Shaping an antibody against a phage tail assembly protein

An arginine on a helix near the target's C-terminus sits amid the site, where it meets both chains of the starting antibody Fv. The target is a phage tail assembly protein from Sphingomonadaceae, possibly just one domain of it. Every structure and outcome here comes from a prediction model, and none is a laboratory measurement.

Target: MELNDQMPSVDDLPEEMVITFRKLLTLGEISYDQIVLREPTALQVTQWDKLSGVEADIVAVSIVSGIPKPAVEKLPIRDLIKASRFIASFLG

Starting design: VH: QVQLVESGGGLVQPGGSLRLSCAASGLTISSYYMNWVRQAPGKGLEWVSVINFHGFIEYADSVKGRFTISRHNSKNTLYLEMNSLRPEDTAVYYCARDEGFDKNGMDVWGQGTTVTVSS VL: DIQLTQSPSSLSASVGDRVTITCQASQDILINLNWYQQKPGKAPKLLIYDADSLETGVPSRFSASGSGTDFTFTISSLQPEDIATYYCQHGVSLSRLRSTFGGGTKVEIK

Backbone model:
């Protein structure tokens, strides 16, 4: 079927997302120029599934990316939102 | 070019059933958040249901348990199966695409199909 | 669930007037708020997404701002073709696939 051959298919959907920051995120002596996100595990989801509002976004991005929460809290909101929407795409 | 076309609306008695279809062309519905949104006569927009590209589904509380959203990927068609219909389900039903990442808004809409539930 | 309260529910203004519509969310939704225009008998049309981003092809007289719970939509100079009902809408977020529309604001010309 022609329409089912059109992408994005499951194969074109990213298994990981890389968000490159306009400015370095710095926490102490460690700097981050990007974050990498992958599909969360069930165990990871349990760490934020009872939180609400922006706290859920911050914690989910921290857990899935491995970046410490205080660094994620410094993200510009549009970067945080882009990251959290990627994670959200796997949840129901 | 990019188009959504709803069909399957009609007149039905309370307690009846209908299945709405939304045929897509120029876009692959399995790649997006696909929504049903309804509008009762003279009223505002009401979100009804969504299915995303991973197959996750949600419903408005007002329709949960009575409506079932689904899609057929090879037909590139979205469905809304409506059971146990009530007069308050009378509305124009739209399907709408939401990309859900860099843009989080319903940017493609169909023309709507009308469902009338009355005795 | 998130409730969106639009104000006013209706307004009348003259061609050339600045029109302002507000949308208040019952909880912090960051920038996950969109604005739609709906003309009578037509499907809604997306004007603004992610609080302040203008959709392609939308005239620059339309703008919006806000984050968190308080959002504002502005038509800088009302035109006859802007007669419509305008809706705010909460988009997809991490903890919610559920979407919500505001009650709408009907804009008329005096």
């Amino acid at each position: 079927m022609e329409l089912n051959d059109q992408m994005p298919s499951v194969d074109d959907l990213p298994e990981e997302m890389v968000i490159t920051f306009r400015k370095l995120l710095t926490l102490g002596e460690i700097s981050y120029d990007q974050i990498v996100l992958r599909e969360p595990t069930a165990l990871q989801v349990t760490q934020w599934d009872k939180l609400s509002g922006v706290e859920a976004d911050i914690v989910a991005v921290s857990i899935v990316s491995g970046i410490p929460k205080p660094a994620v809290e410094k993200l510009p909101i549009r970067d945080l939102i882009k990251a959290s929407r990627f994670i959200a795409s796997f949840l129901g | 070019q990019v188009q959504l076309v709803e069909s399957g609306g009609g007149l039905v008695q309370p307690g009846g059933s209908l299945r709405l279809s939304c045929a897509a062309s120029g876009l692959t519905i399995s790649s997006y958040y696909m929504n049903w949104v309804r509008q009762a006569p003279g009223k505002g927009l009401e979100w009804v249901s969504v299915i995303n590209f991973h197959g996750f589904i949600e419903y408005a509380d007002s329709v949960k348990g009575r409506f079932t959203i689904s899609r057929h990927n090879s037909k590139n068609t979205l469905y809304l199966e409506m059971n146990s219909l009530r007069p308050e389900d009378t509305a124009v039903y739209y399907c709408a695409r939401d990309e859900g990442f860099d843009k989080n808004g319903m940017d493609v809409w169909g023309q709507g199909t009308t469902v009338t539930v009355s005795s | 669930d998130i409730q969106l309260t639009q104000s006013p529910s209706s307004l009348s203004a003259s061609v050339g007037d600045r029109v302002t519509i507000t949308c208040q969310a019952s909880q912090d939704i960051l920038i996950n708020l969109n604005w739609y225009q709906q003309k009578p008998g037509k499907a809604p049309k997306l004007l603004i997404y992610d609080a302040d981003s203008l959709e392609t092809g939308v005239p620059s007289r339309f703008s919006a701002s806000g984050s968190g719970t308080d959002f504002t939509f502005t038509i800088s100079s009302l035109q006859p073709e802007d007669i419509a009902t305008y809706y705010c809408q909460h988009g997809v977020s991490l903890s919610r696939l559920r979407s919500t529309f505001g009650g709408g604001t009907k804009v008329e010309i005096k």

HC and LC mark the antibody's heavy and light chains, each numbered sequentially, and residues without a prefix belong to the target. Each round mutates the running best and is compared with it.

Round 1. HC Tyr33 grazes Ala88 and Ser89, HC Asp102 forms a salt bridge with Lys82, and LC Leu30 packs against Val54, Ile77 and Ile81. What follows from HC Tyr33Phe/Asp102Pro and LC Leu30Ile?

Prediction: Predicted binding is essentially unchanged, and the starting design stays. HC Phe33 rests on Ser89, and LC Ile30 adds Gly53 and Asp57. HC Pro102 packs against Lys82 and hydrogen-bonds to Arg85 through its backbone, while HC Phe101 loses that bond. Added packing may offset the missing salt bridge.

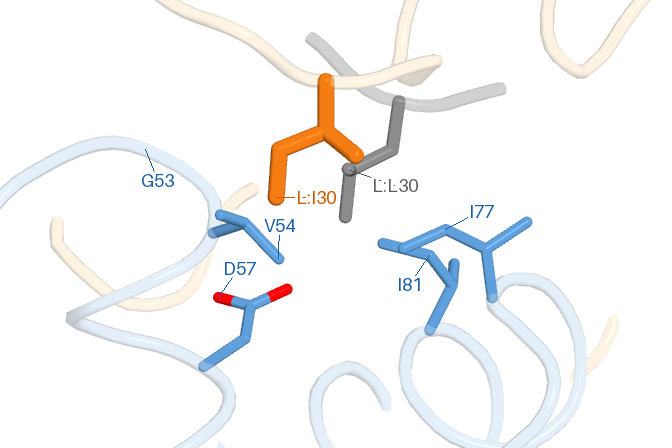
LC Leu30Ile beside Val54, Ile77 and Ile81, with the old side chain gray, the new one orange and target residues blue. Throughout, dashed lines are the polar contacts of just the one model drawn; some don't hold up in repeat predictions, and the text doesn't count them.

Round 2. LC Asn32 hydrogen-bonds to Arg85, LC Val92 has no steady contact, and LC Leu97 brushes Leu91 and Gly92. How does LC Asn32Asp/Val92Phe/Leu97Met fare?

Prediction: It leaves predicted binding about level and is set aside. LC Asp32 forms a salt bridge with Arg85, while the other new residues hardly reach the target. Arg85 already pairs with LC Asp50, so another acid may add little.

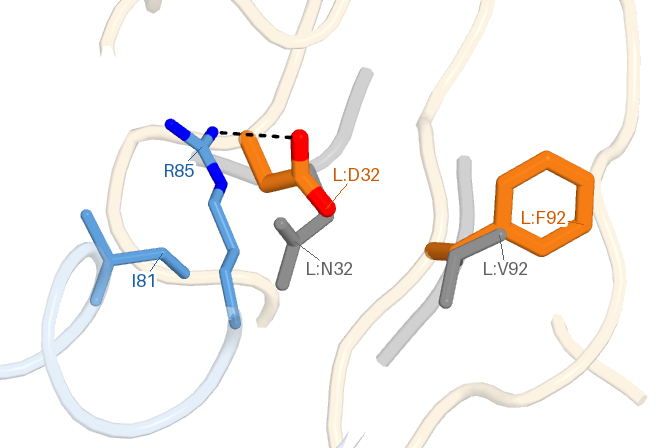
LC Asn32Asp/Val92Phe near Ile81 and Arg85.

Round 3. HC Thr28 is off the interface, LC Leu30 covers its nonpolar patch, and LC Leu94 nestles among Ala56, Asp57, Ser84, Ile87 and Ala88. What about HC Thr28Ile with LC Leu30Lys/Leu94Ser?

Prediction: Predicted binding is greatly reduced, and the model cannot place the antibody reliably. Charge at one greasy contact and a small polar group at the other probably sacrifice hydrophobic burial, though the effects cannot be separated.

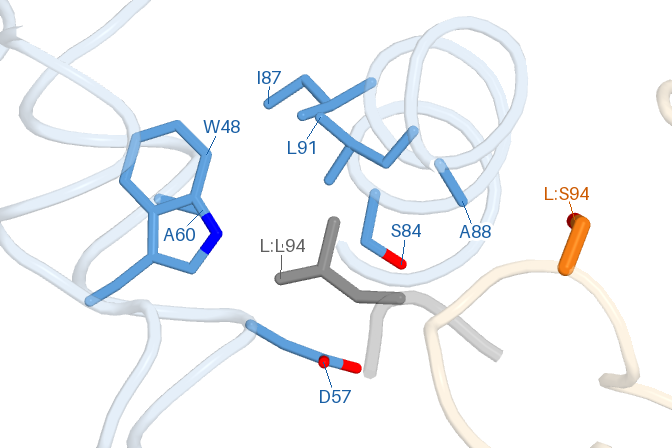
LC Leu94Ser, overlaid on the earlier pose, among Trp48, Ile87 and Ala88.

Round 4. The same leucines face Val54 and Ile87, respectively. What does LC Leu30Phe/Leu94Asp do?

Prediction: Predicted binding is reduced, again without a dependable pose. An aspartate among nonpolar groups and beside Asp57 is a plausible cause, although the larger ring may also fit poorly.

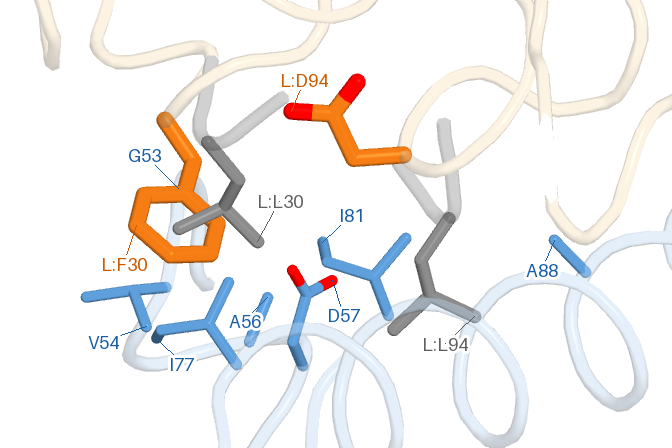
LC Leu94Asp and Leu30Phe near Val54, Asp57 and Ile81.

Round 5. In CDR-H2, HC Phe53 and His54 lie against Leu13 and Ser89, the latter also touching Phe90, while HC Phe56 covers Phe90, Leu91 and Gly92. What comes of HC Phe53Tyr/His54Phe/Phe56Asn?

Prediction: The pose shifts and predicted binding is reduced. The new rings keep the old partners, while HC Asn56 bonds to the Leu91 backbone but leaves Phe90. That polar bond may not repay the lost nonpolar cover.

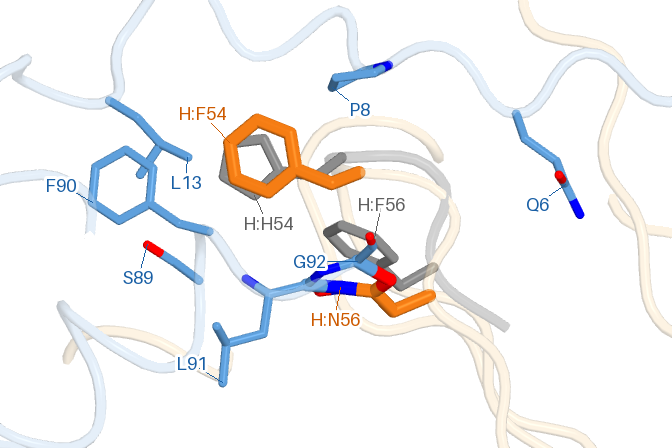
HC His54Phe/Phe56Asn beside Leu13, Phe90 and Leu91.

Round 6. HC Asn52 hydrogen-bonds to the Ser89 backbone, and HC Gly100 skims Arg85. How does HC Asn52Tyr/Gly100Asp compare?

Prediction: This pair reduces predicted binding. HC Tyr52 merely packs on Ser89, and HC Asp100 gains no salt bridge. Despite new contacts elsewhere, HC Phe101 loses its bond to Arg85 and its packing on Ser89, suggesting a disturbed central fit.

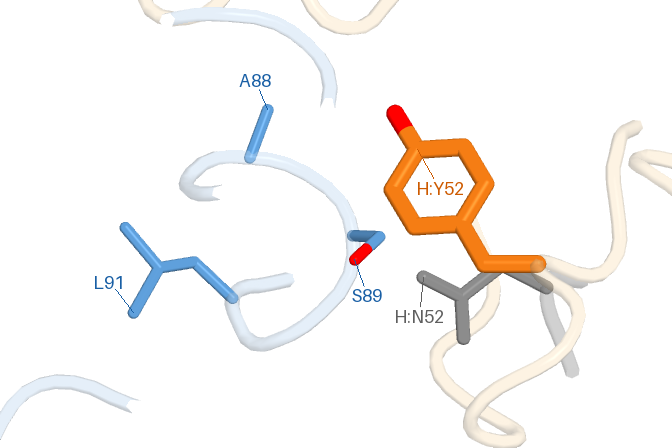
HC Asn52Tyr next to Ala88, Ser89 and Leu91.

Round 7. HC Phe101 lies on Arg85, Phe86 and Ser89, HC Lys103 has no steady partner, and LC Leu97 brushes the target's tail. What happens with HC Phe101Ile/Lys103Gly and LC Leu97Phe?

Prediction: Predicted binding is improved, giving a new running best. HC Ile101 packs against Met17, Arg85 and Phe86 and keeps the backbone bond to Arg85. LC Phe97 covers Ala88, Leu91 and Gly92. Closer nonpolar packing may help, as may removing a positive charge near Arg85.

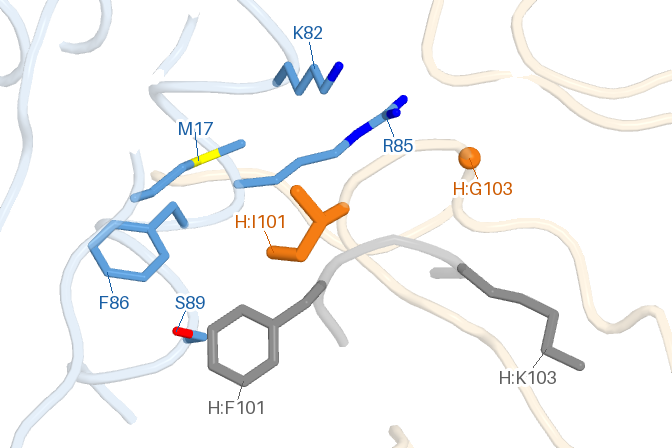
HC Phe101Ile/Lys103Gly with Met17, Arg85 and Phe86.

Round 8. HC Gly55 makes no steady contact, while LC Ile31 leans on Arg78 and Ile81. What is the effect of HC Gly55Trp with LC Ile31Gln?

Prediction: Predicted binding is sharply reduced, with no trustworthy pose. Glutamine may weaken a nonpolar contact, and the CDR-H2 turn may need backbone angles that glycine adopts most easily.

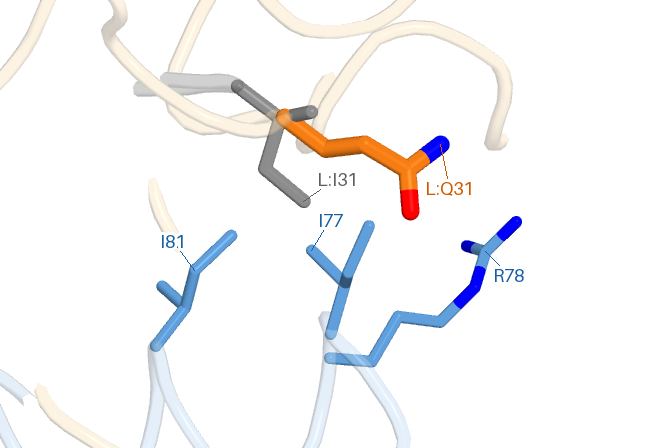
LC Ile31Gln facing Ile77, Arg78 and Ile81.

Round 9. HC Ile101 holds Met17, Arg85 and Phe86, and LC Leu94 now touches Trp48, Ala56, Ile87 and Ala88. Where do HC Ile101Phe and LC Leu94Ile lead?

Prediction: Together they reduce predicted binding. LC Ile94 adds Asp57 and Ala60, but HC Phe101, though packing on the same residues, lacks the backbone bond to Arg85. The ring may suit this spot less well than isoleucine.

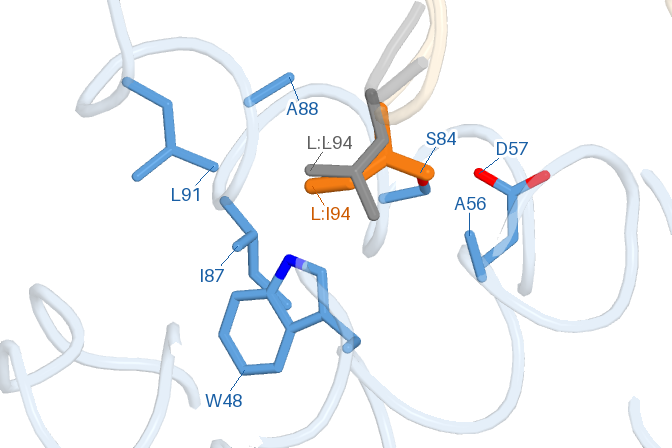
LC Leu94Ile among Trp48, Ala56, Ile87 and Ala88.

Round 10. HC Gly55 and Ile57 have no steady partners, and HC Asp102 pairs with Lys82. What results from HC Gly55Thr/Ile57Thr/Asp102Leu?

Prediction: Predicted binding is greatly reduced, and the pose becomes uncertain. Losing the salt bridge was tolerated in round 1, so suspicion falls on replacing HC Gly55, a change shared with round 8 but never isolated.

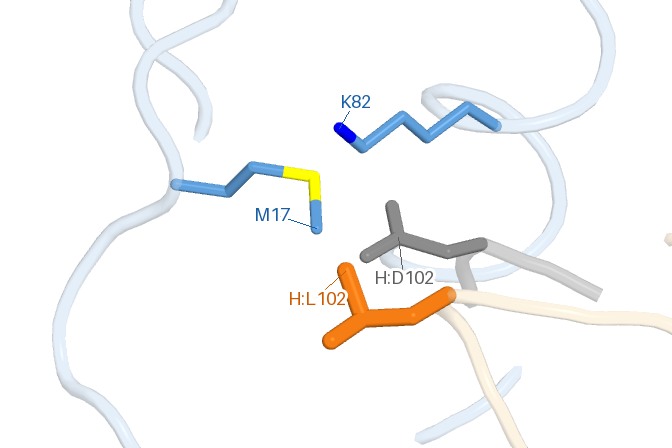
HC Asp102Leu near Met17 and Lys82.

Round 11. HC Glu58 has no steady contact, HC Asp102 pairs with Lys82, and LC Leu94 sits by Trp48 and Ile87. How about HC Glu58His/Asp102Glu with LC Leu94Ile?

Prediction: The combination improves predicted binding and becomes the running best. HC His58 bonds to the Leu91 backbone and packs on Gly92. The longer HC Glu102 both pairs with and packs against Lys82, and LC Ile94 adds Ala60 and Ser84. Removing an acid near the target's C-terminal carboxylate may also help. Since LC Ile94 appeared in round 9 too, its own contribution is unclear.

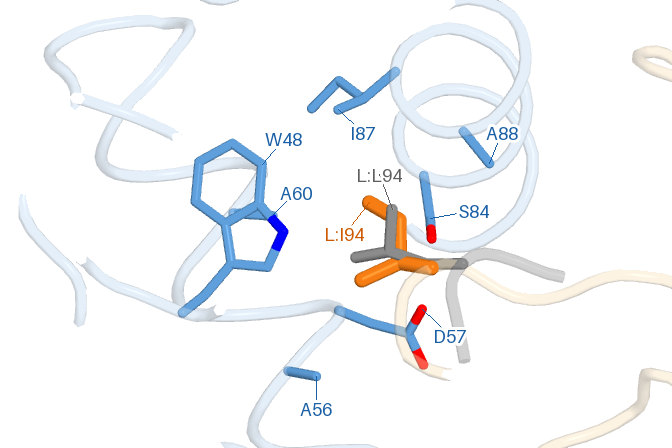
LC Leu94Ile with Trp48, Ala60, Ser84 and Ile87.

Round 12. LC Ser93 grazes Ala88, and LC Ser95 skims Ala56 and the loop from Leu51 to Gly53. What does LC Ser93Lys/Ser95Tyr bring?

Prediction: Predicted binding is reduced. LC Tyr95 packs against Ser52, Gly53 and Ala56, while LC Lys93 still only grazes Ala88. The contacts do not explain the decline.

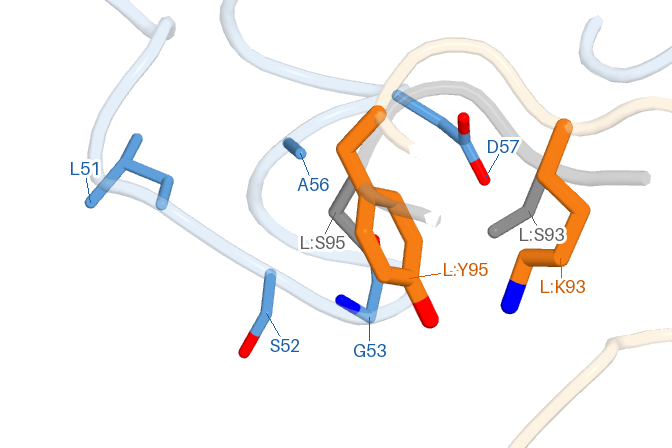
LC Ser93Lys/Ser95Tyr beside Ser52, Gly53 and Ala56.

Round 13. HC Asn52 bonds to the Ser89 backbone, and LC Phe97 rests on Leu91. What follows from HC Asn52His with LC Phe97Tyr?

Prediction: A large reduction in predicted binding follows. HC His52 loses the hydrogen bond and scarcely meets the target, whereas LC Tyr97 keeps Leu91. As in round 6, a ring seems a poor substitute for the compact amide, though the added hydroxyl could also cost something.

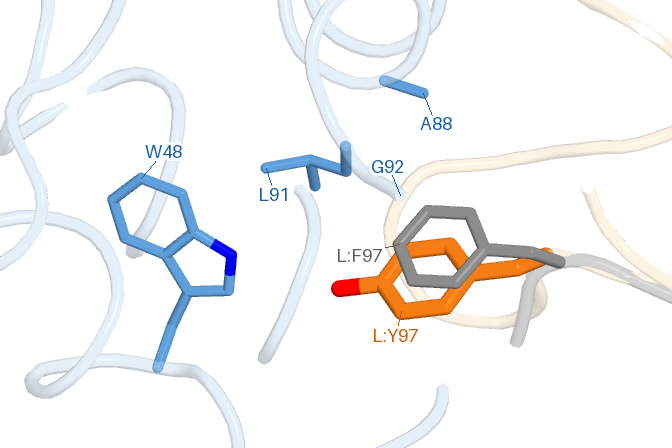
LC Phe97Tyr near Trp48, Ala88 and Leu91.

Round 14. HC Tyr33 packs against Ser89, and LC Phe97 against Leu91. How do HC Tyr33Trp and LC Phe97Trp fare?

Prediction: They reduce predicted binding. Both tryptophans keep the same partners, and LC Ser95 gains a bond to the Gly53 backbone. Crowding is possible, but the contacts show no clear cause.

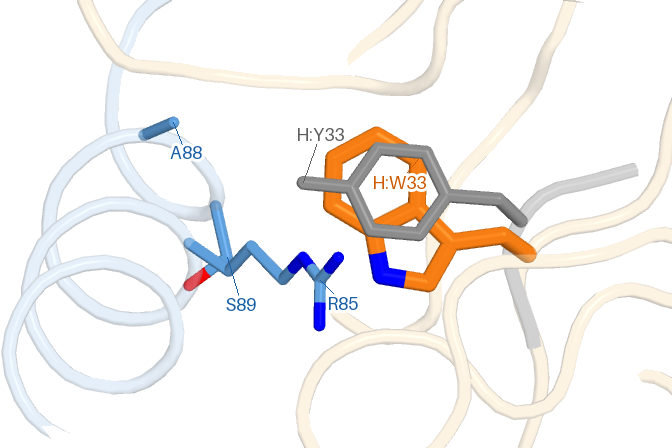
HC Tyr33Trp beside Arg85, Ala88 and Ser89.

Round 15. HC Ile101 grips Arg85 and Phe86, HC Gly103 skims Arg85, and LC Asp28 brushes Gly53 and Val54. What about HC Ile101Thr/Gly103Glu with LC Asp28Ser?

Prediction: Here predicted binding is reduced. HC Thr101 gives up both the packing and the backbone bond, HC Glu103 finds no partner, and LC Ser28 stays peripheral. Threonine is branched like isoleucine but probably too small and polar.

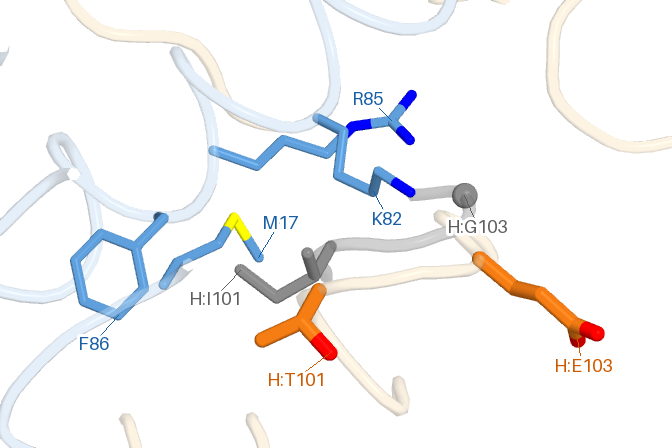
HC Ile101Thr/Gly103Glu near Lys82, Arg85 and Phe86.

Round 16. HC Gly103 lightly touches Arg85, and LC Val92 has no steady contact. What comes of HC Gly103Ser with LC Val92Pro?

Prediction: Predicted binding is improved, and this becomes the running best. Neither position gains a contact. LC Ser95 bonds to Gly53, as it also did in rounds 14 and 15, while HC His58 loses its bond to Leu91. The contacts leave the gain unexplained, though both mutations could stiffen their loops.

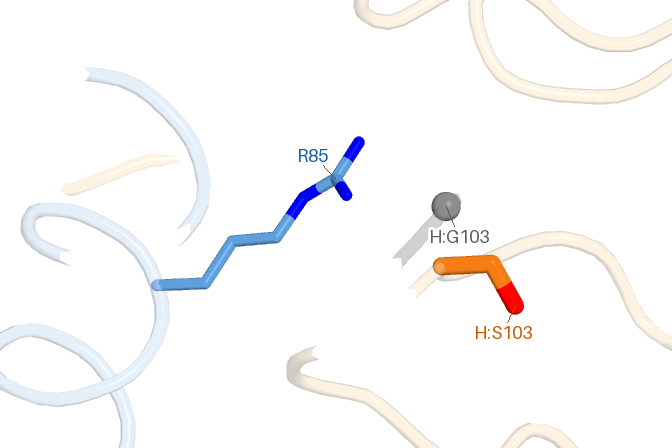
HC Gly103Ser next to Arg85.

Round 17. HC His54 touches Leu13, Pro14, Ser89 and Phe90, and LC Ile94 touches Ala60, Ser84, Ile87 and Ala88. What happens with HC His54Arg and LC Ile94Leu?

Prediction: Predicted binding is about unchanged, so the running best stands. HC Arg54 hydrogen-bonds to Ser89 and the Pro14 backbone but leaves Leu13. LC Leu94 trades Ser84 for Trp48 and Ala56. Gains and losses appear to cancel.

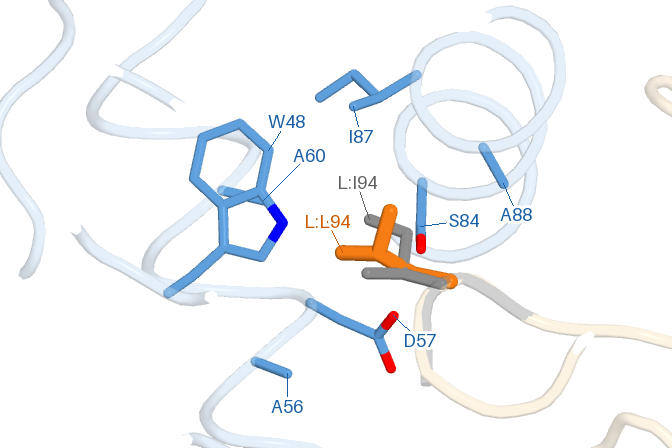
LC Ile94Leu among Trp48, Ala56, Ala60 and Ile87.

Round 18. HC Phe56 covers Phe90 through Gly92, LC Ile94 sits against Ile87 and its neighbors, and LC Phe97 meets Leu91. How does HC Phe56Leu with LC Ile94Leu/Phe97Leu compare?

Prediction: Predicted binding holds roughly steady, and the mutations are not kept. HC Leu56 retains the same partners, LC Leu94 reaches Trp48, and LC Leu97 adds Ala88. These positions seem to need nonpolar bulk more than an aromatic ring.

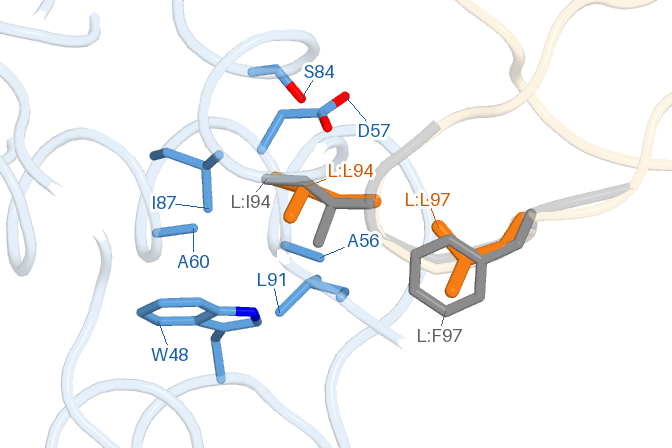
LC Ile94Leu/Phe97Leu near Trp48, Ile87 and Leu91.

The best design overall comes from round 16 and carries HC Glu58His/Phe101Ile/Asp102Glu/Lys103Ser and LC Val92Pro/Leu94Ile/Leu97Phe. Its modelled interface is confident, and predicted binding is greatly improved over the start.

Final design: VH: QVQLVESGGGLVQPGGSLRLSCAASGLTISSYYMNWVRQAPGKGLEWVSVINFHGFIHYADSVKGRFTISRHNSKNTLYLEMNSLRPEDTAVYYCARDEGIESNGMDVWGQGTTVTVSS VL: DIQLTQSPSSLSASVGDRVTITCQASQDILINLNWYQQKPGKAPKLLIYDADSLETGVPSRFSASGSGTDFTFTISSLQPEDIATYYCQHGPSISRFRSTFGGGTKVEIK

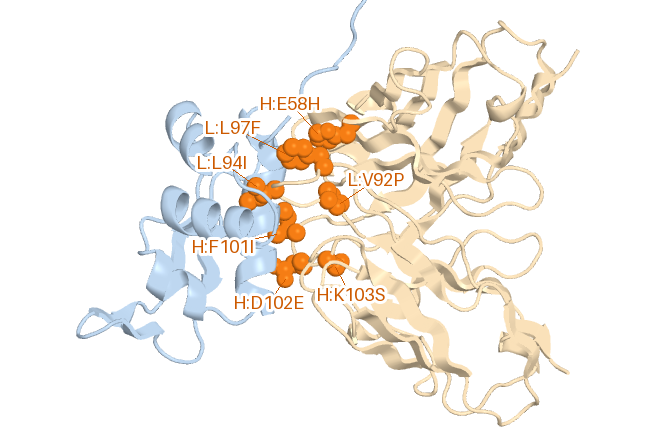
The final complex, with the target pale blue, the antibody pale orange and side chains that differ from the start as orange spheres.

The predictions favor nonpolar cover along the target's last helix and tail, framed by polar contacts. That means isoleucine at HC 101 against Met17, Arg85 and Phe86, leucine or isoleucine at LC 94 against Ile87 and Ala88, and phenylalanine or leucine at HC 56 and LC 97 around Leu91. Aliphatic residues at LC 30 and 31 suit Val54, Ile77 and Ile81. On the polar side, the favored design keeps HC Asn52 on the Ser89 backbone and sets HC Glu102, LC Asp50 and LC Asp52 opposite Lys82, Arg85 and Arg78, respectively.

The predictions disfavor polar replacements at the nonpolar contacts, rings at HC 52, tyrosine or tryptophan at LC 97, and any replacement tried for HC Gly55. Because every round combines mutations, each of these preferences remains an inference.